# Recognizing the PDZ domain of HTRA4 with a minibinder

The PDZ domain of the human serine protease HTRA4 poses a problem of mixed chemistry. Its binding site combines strands, whose backbone groups can form hydrogen bonds, with helices that set aliphatic side chains beside polar and charged ones. A partner must cover the nonpolar surface while compensating the polar groups it takes away from water.

Here an 86-residue minibinder is varied by side-chain swaps, and each variant is compared with the incumbent, the best design so far. All structures and binding effects are computed predictions, and none is an experimental measurement.

Target sequence: LQMLSLTVPLSEELKMHYPDFPDVSSGVYVCKVVEGTAAQSSGLRDHDVIVNINGKPITTTTDVVKALDSDSLSMAVLRGKDNLLLTVIPET

Starting binder sequence: SEEVRRLLYDAKLLLAMAEAAYREARENDKGVSENTFDKFKKGIEESRRIIDKVENGEISEGAAKILRNVIDILERIIAYLLNPKI

Predicted structure:
Amino acid sequence: LQMLSLTVPLSEELKMHYPDFPDVSSGVYVCKVVEGTAAQSSGLRDHDVIVNINGKPITTTTDVVKALDSDSLSMAVLRGKDNLLLTVIPET
Amino acid sequence: SEEVRRLLYDAKLLLAMAEAAYREARENDKGVSENTFDKFKKGIEESRRIIDKVENGEISEGAAKILRNVIDILERIIAYLLNPKI
Repeated sequence: LQMLSLTVPLSEELKMHYPDFPDVSSGVYVCKVVEGTAAQSSGLRDHDVIVNINGKPITTTTDVVKALDSDSLSMAVLRGKDNLLLTVIPET
Repeated sequence: SEEVRRLLYDAKLLLAMAEAAYREARENDKGVSENTFDKFKKGIEESRRIIDKVENGEISEGAAKILRNVIDILERIIAYLLNPKI
């Protein structure tokens, strides 16, 4: 899973590049979901924005890494105009 | 031309991504050496300068080739900063 913490400049370029990209300037942008990983099998896709995990706001990639300590992750993601809730079981 | 416009569009996104990756790596002690950081900073600054010049029309001859090289440089910087080997 390749990801970046959103910045205002990055969010502006993403909105221009992907017309349906969510209108947010905070959260964790998913650059690439690696094939064959728990992220892919849970339904996470390239260009998703992770905004919450297990009820905690997510704004940095460090927030995501810390959340991986949990046995299961309930991820709130923005995908275009949709708000999705994905369940991810981290691999051991 | 259409190719140059598309390459410029792609290069601007990659520039923003490289800048975000650079800032995050500086803040989070990813094990990247100061020499590598300096090299990447210079590469990012040069990429911005070239993109600006193509956008302004200051570079028109060979712009597609130059922009393909800029994209390659930015992609390598992003890949390294997201997956450091130290």

The starting binder engages the target mainly through its first helix, using Tyr9, Leu13, Ala16, Met17 and Glu24. Leu82, in a loop near the binder's C terminus, adds a contact with target Leu4.

## Asp10 to Glu and Glu24 to Phe

Both swaps lie in the binder's first helix. Asp10 only grazes target His17, whereas Glu24 rests on target Thr61 and forms hydrogen bonds to it and to the side chain and backbone of target Ser5.

The variant is far inferior by the score, and no reliable bound arrangement emerges. Phenylalanine cannot replace the hydrogen bonds of a carboxylate, which makes position 24 the likelier cause, although the swaps are not separated.

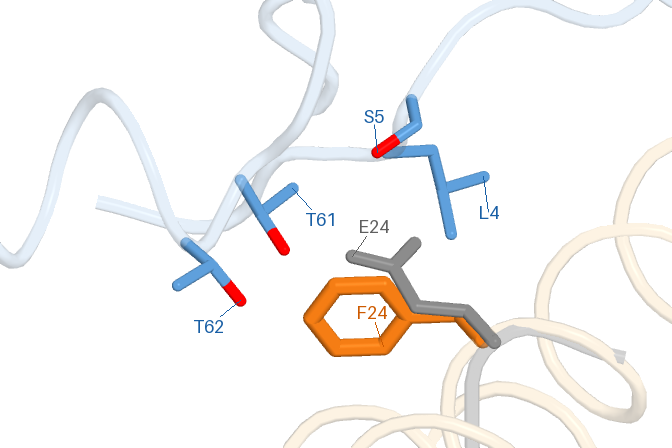
Binder Glu24 to Phe, overlaid on the earlier pose near target Leu4, Ser5, Thr61 and Thr62, with the old side chain gray, the new one orange and target residues blue. Each close-up shows one of several predicted models, with close polar atoms joined by dashes; the discussion ignores those that don't recur across predictions.

## Lys12 to Tyr and Leu82 to Phe

Binder Lys12, on the first helix, brushes target Glu13, while Leu82 lies against target Leu4.

Together these swaps are predicted to impair binding, so the starting design remains the incumbent. The variant's placement is too uncertain to assign contacts. A rigid ring may fit poorly beside the target strand, or the loss of a positive charge near Glu13 may matter.

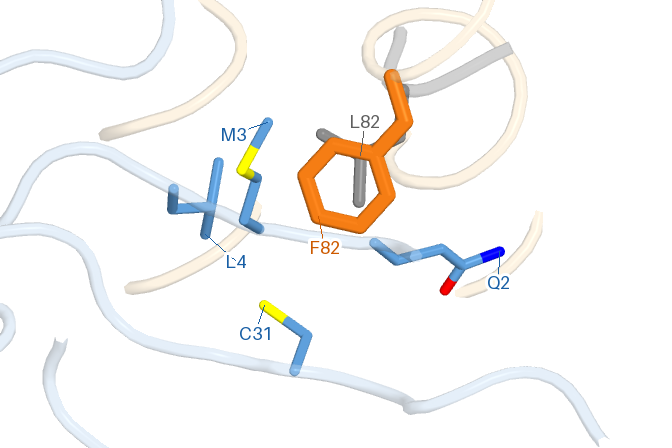
Binder Leu82 to Phe beside target Gln2, Met3, Leu4 and Cys31.

## Lys12 to Arg and Glu45 to Arg

This variant alters binder Lys12, with its marginal contact to target Glu13, and Glu45, which sits on the second helix and has no lasting target contact.

By the score it is about level with the incumbent, and neither swap is kept. Arg12 meets Glu13 as lightly as lysine does, and Arg45 stays clear of the interface. Such peripheral locations probably explain why even a charge reversal passes with little effect.

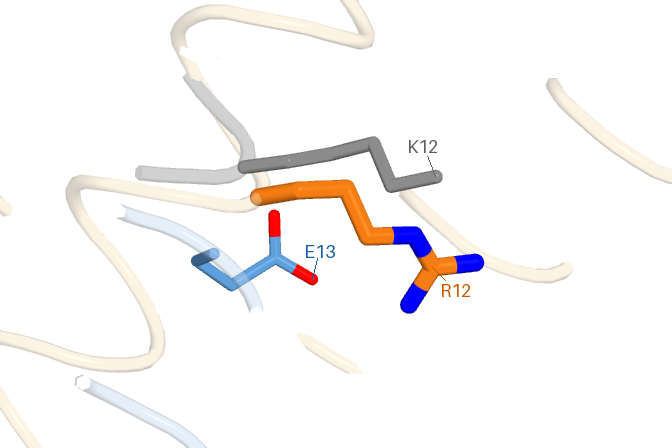
Binder Lys12 to Arg next to target Glu13.

## Tyr9 to Ala

Tyr9, on the binder's first helix, leans on target Met16 and His17 and forms a hydrogen bond to the Met16 backbone.

Cutting it back to alanine is predicted to improve binding, and this variant becomes the incumbent. Ala9 retains only a glancing contact with His17, so the contacts alone do not explain the gain. One possibility is that accommodating the bulky ring costs more than its interactions return.

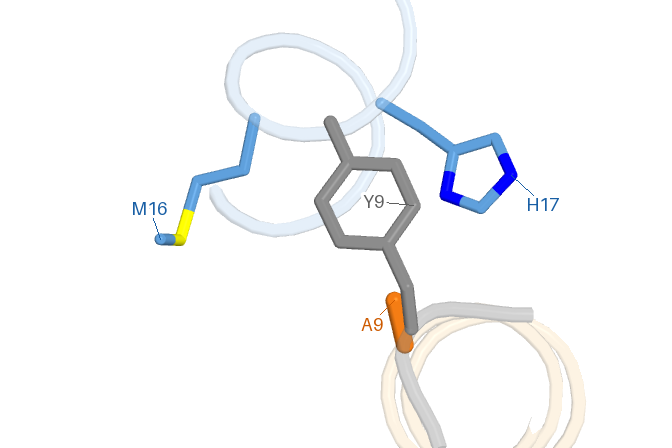
Binder Tyr9 to Ala with target Met16 and His17.

## Ala16 to Leu and Leu82 to Trp

The methyl group of binder Ala16 sits against Leu10 and Glu13 on a target helix. In the incumbent, binder Leu82 contacts Gln2, Leu4 and Cys31 of the target strands.

This pair proves far inferior by the score and is dropped. No dependable pose is found. Both swaps add volume where the proteins already meet, so crowding is plausible at either site or both.

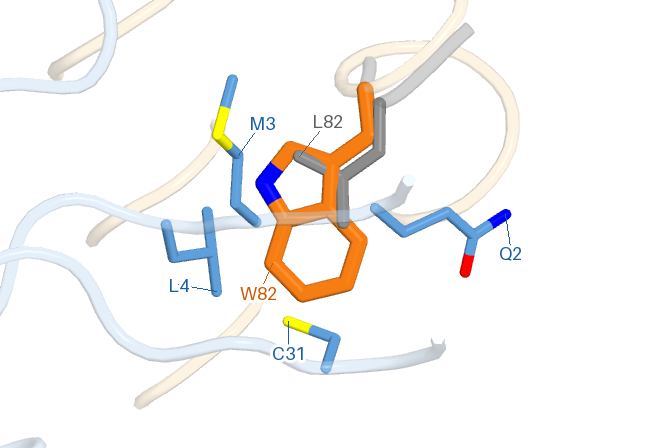
Binder Leu82 to Trp, superimposed on the earlier pose, with target Gln2, Met3, Leu4 and Cys31.

## Asp10 to Asn and Leu82 to Val

Binder Asp10, just within reach of target His17, loses its charge. Leu82, touching target Gln2, Leu4 and Cys31, gives way to a shorter branched residue.

Predicted binding is essentially unchanged, and the incumbent stands. Asn10 still skims His17, while Val82 keeps Gln2 and Leu4 but lets go of Cys31. The full reach of leucine therefore appears dispensable.

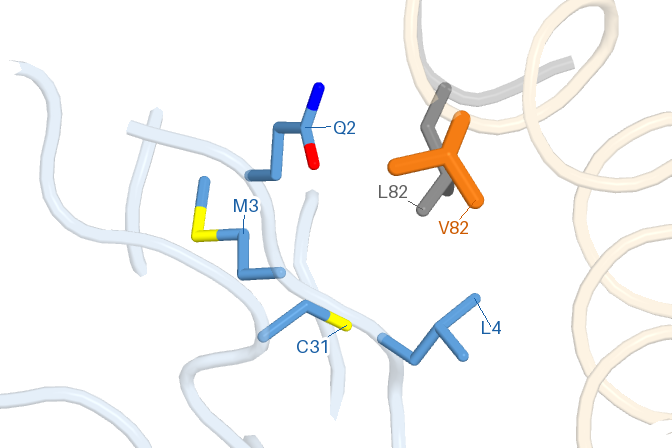
Binder Leu82 to Val near target Gln2, Met3, Leu4 and Cys31.

## Leu13 to His and Arg23 to Ser

On the binder's first helix, Leu13 nestles among target Glu13, Leu14 and His17. Farther along, Arg23 makes slight contact with target Thr7.

The swaps are predicted to impair binding severely and are not retained. The complex cannot be modelled with confidence. Since Leu13 is much more engaged than Arg23, the likelier fault is a polar ring in a place suited to an aliphatic group.

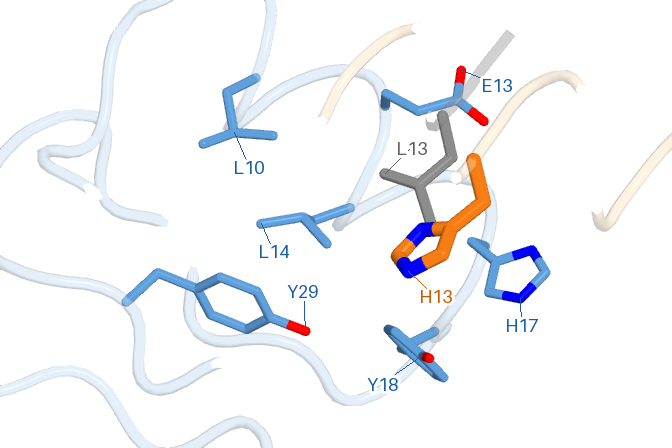
Binder Leu13 to His among target Leu10, Glu13, Leu14, His17, Tyr18 and Tyr29.

## Leu13 to Phe and Glu24 to Lys

Here an aromatic ring replaces binder Leu13 against target Glu13, Leu14 and His17. Binder Glu24, the hydrogen-bond partner of target Ser5 and Thr61, has its charge reversed.

By the score, the result is far inferior to the incumbent, which stays. The variant lacks a trustworthy pose. Lysine's ammonium group cannot accept hydrogen bonds, and phenylalanine may be the wrong shape despite being nonpolar. Either could account for the loss.

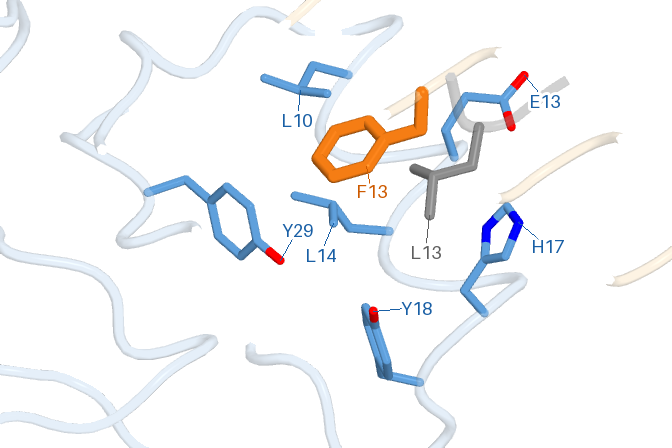
Binder Leu13 to Phe, with target Glu13, Leu14, His17 and their neighbours.

## Leu13 to Gln and Arg23 to Tyr

An amide takes the place of binder Leu13 beside target Glu13, Leu14 and His17, and a phenol replaces Arg23 at the fringe of target Thr7.

A large impairment of binding is predicted, with no well-defined complex, and the variant is set aside. Glutamine is flexible but costly to remove from water. Histidine, phenylalanine and glutamine together suggest a need for leucine's shape and nonpolar character, though each comes with a second swap.

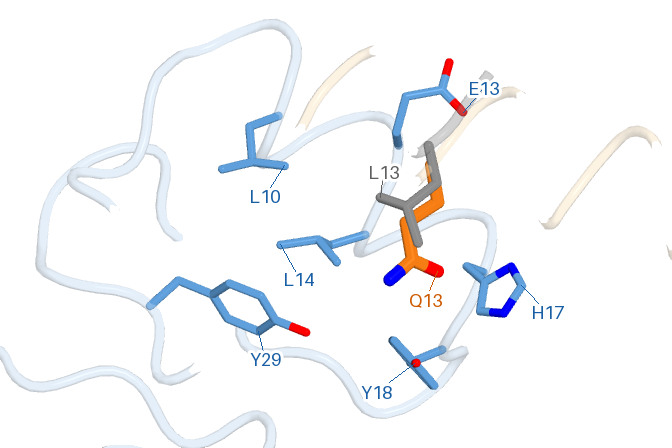
Binder Leu13 to Gln facing target Leu10, Glu13, Leu14, His17, Tyr18 and Tyr29.

## Ala16 to Met and Glu24 to Gly

Binder Ala16, in contact with target Leu10 and Glu13, acquires a long side chain. Glu24 gives up the side chain that bonds to target Ser5 and Thr61.

The incumbent holds, as this variant is far inferior by the score. Its position on the target is unresolved. Glycine removes the carboxylate and tends to destabilize helices, while methionine may be too long for the available gap.

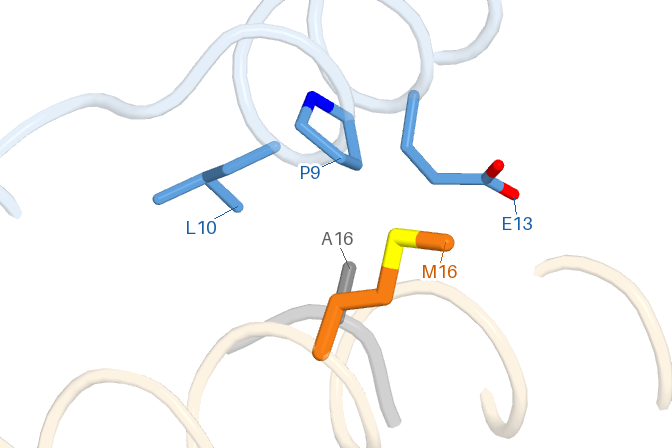
Binder Ala16 to Met opposite target Pro9, Leu10 and Glu13.

## Ala20 to Arg and Pro84 to Tyr

From the binder's first helix, Ala20 only just reaches target Leu4, Ser5, Thr7 and Leu10. Pro84, in the terminal loop, has no persistent target contact.

The variant is superior by the score, and both swaps pass into the incumbent. Arg20 lies along Leu4, Thr7 and Leu10 and hydrogen-bonds to the Ser5 backbone. Tyr84 covers target Met3, Thr61 and Val65, hydrogen-bonds to Thr61, and pairs its backbone with that of target Leu1.

Elsewhere, binder Leu13, Met17 and Ile86 pick up target Tyr18, Cys31 and Leu1, respectively, while binder Ala16 loses Leu10. Both new side chains offer a carbon surface ending in a polar group, which plausibly suits this mixed site, but their shares of the gain are unknown.

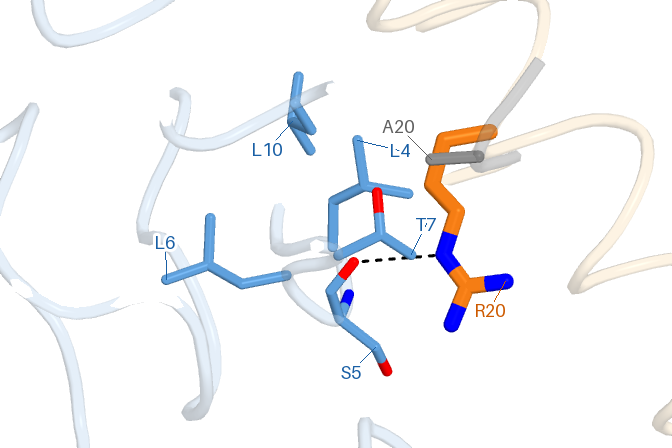
Binder Ala20 to Arg alongside target Leu4, Ser5, Leu6, Thr7 and Leu10.

## Asp10 to Thr and Arg20 to Phe

Binder Asp10 now rests against target His17 and hydrogen-bonds to it. Arg20 spans target Leu4, Thr7 and Leu10 and bonds to the Ser5 backbone.

Replacing them is predicted to impair binding, so both stay. Thr10 makes no steady contact, and Phe20 settles on target Pro9 and Leu10 without the backbone bond. Packing also lapses between binder Leu13, Met17 and Glu24 and target Glu13, Leu4 and Thr61, respectively. The lost hydrogen bonds may let the helix shift.

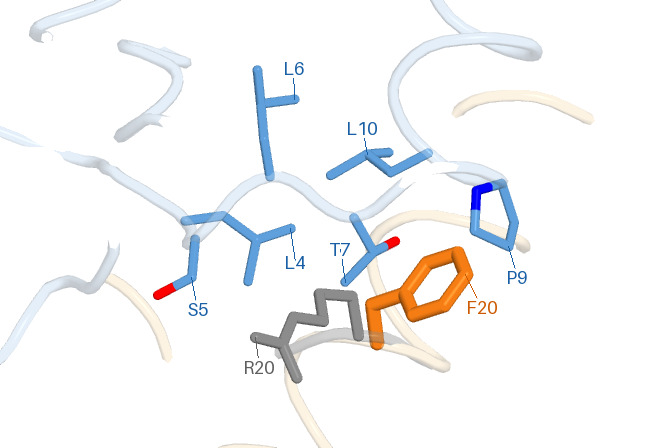
Binder Arg20 to Phe, with target residues including Leu4, Ser5, Thr7, Pro9 and Leu10.

## Lys85 to Trp

Lys85 lies in the binder's terminal loop, in faint contact with target Leu68.

The tryptophan variant is inferior by the score and is not adopted. Trp85 finds no stable partner on the target, and neighbouring Ile86 loses its contact with target Met3. The large ring may disturb the loop while offering nothing in return.

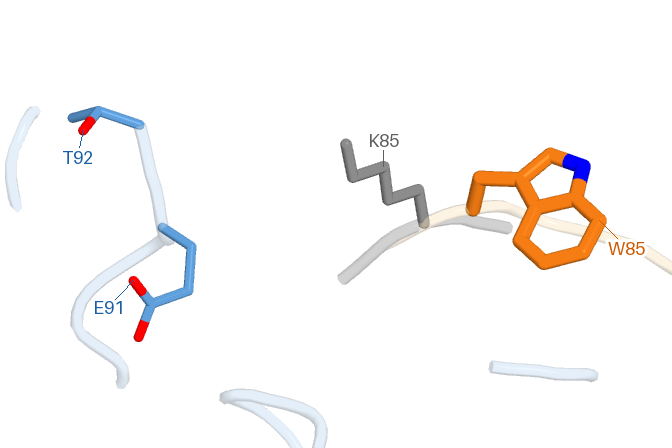
Binder Lys85 to Trp, shown with target Glu91 and Thr92.

## Glu24 to Lys and Leu82 to Trp

Binder Glu24 bonds to target Ser5 and Thr61, and Leu82 now touches target Gln2, Met3, Leu4 and Cys31.

This combination is predicted to impair binding greatly, leaving the incumbent in place. No convincing bound structure results. Each swap has appeared in another poor variant, consistent with lost hydrogen-bond acceptors at position 24 and excess bulk at 82, but neither is tested alone.

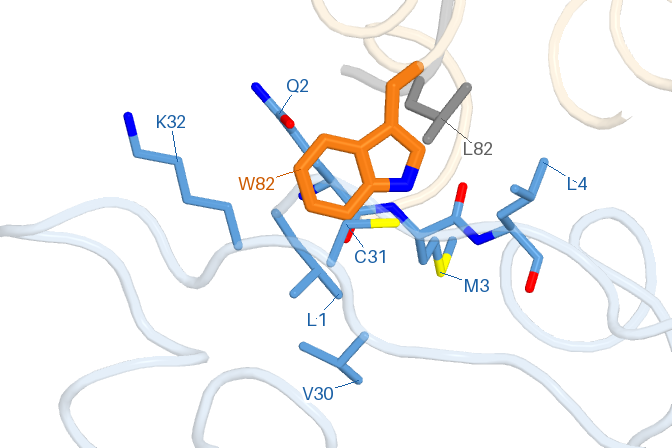
Binder Leu82 to Trp, placed on the earlier pose amid target Gln2, Met3, Leu4, Cys31 and adjacent residues.

## Ala16 to Val and Leu82 to Ala

Binder Ala16, which now rests only on target Glu13, grows modestly. Leu82, set against target Gln2, Met3, Leu4 and Cys31, shrinks to a methyl side chain.

The variant is far superior by the score and takes over as incumbent. Val16 reaches both Leu10 and Glu13 of the target. Ala82 keeps Leu4 and forms a main-chain hydrogen bond with the Met3 backbone, and binder Glu24 adds packing against target Ser5.

Valine may fill a shallow gap that leucine and methionine would overfill, while alanine may let the loop draw close enough to pair with the strand. The gain belongs to the two swaps jointly.

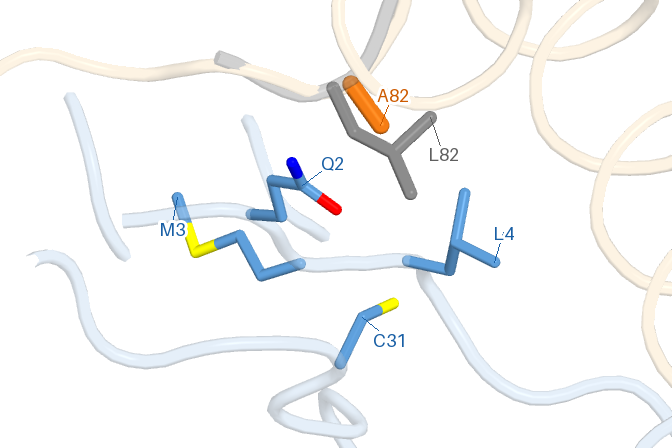
Binder Leu82 to Ala beside target Gln2, Met3, Leu4 and Cys31.

## Ala9 to Gly

This swap removes the methyl group of binder Ala9, which scarcely meets target His17.

It is predicted to leave binding about the same, and alanine is retained. Gly9 is equally marginal to His17. This supports the inference that the earlier gain here comes from removing tyrosine rather than from any contact made by alanine.

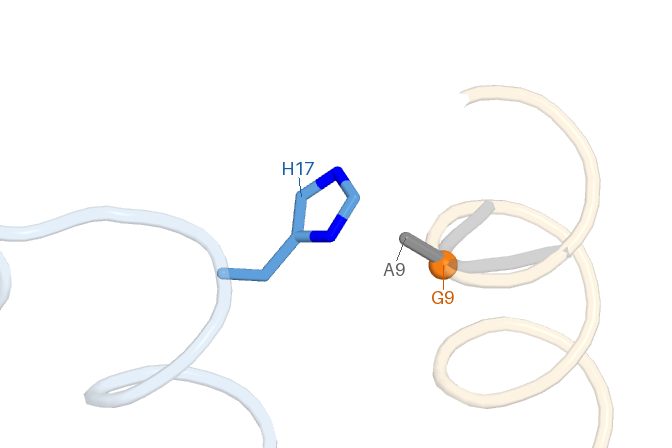
Binder Ala9 to Gly near target His17.

## The resulting design

The best design carries Tyr9 to Ala, Ala16 to Val, Ala20 to Arg, Leu82 to Ala and Pro84 to Tyr. It is far superior to the start by the score, and its interface is predicted with confidence.

Final binder sequence: SEEVRRLLADAKLLLVMAERAYREARENDKGVSENTFDKFKKGIEESRRIIDKVENGEISEGAAKILRNVIDILERIIAYLANYKI

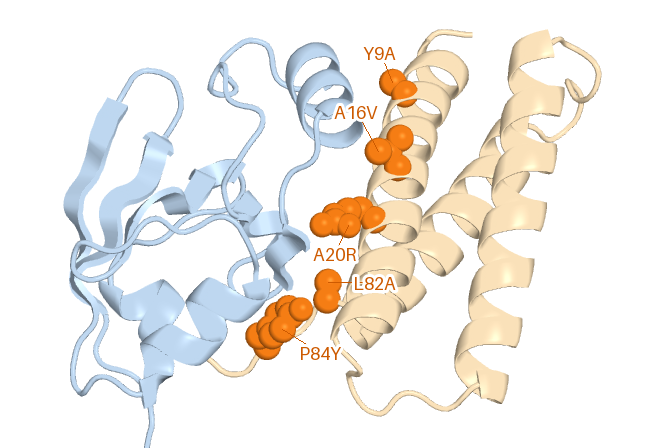
The whole final complex, with the target pale blue, the binder pale orange and side chains that differ from the start as orange spheres.

## What this target asks of a binder

The predictions favor a helix with an aliphatic centre and polar flanks. Binder Leu13 fits among target Glu13, Leu14, His17 and Tyr18, a compact Val16 meets target Leu10 and Glu13, and Met17 covers target Leu4, Tyr29 and Cys31. On one flank, binder Asp10 hydrogen-bonds to target His17. On the other, Arg20 supplies a long donor for the target's Ser5 backbone, and Glu24 an acceptor for Ser5 and Thr61.

They also favor a terminal loop that pairs its backbone with target Leu1 and Met3. That arrangement has a small residue at binder position 82, tyrosine at 84 over target Met3, Thr61 and Val65, and a nonpolar Ile86 against target Leu1, Met3 and Leu68.

Single swaps argue for a small residue at binder position 9 and against tryptophan at 85. Paired swaps argue, less directly, against replacing Leu13 or Glu24, extending position 16 to leucine or methionine, or placing aromatic rings at 20 or 82. In these models, added bulk helps only where there appears to be room for it and a suitable partner on the target.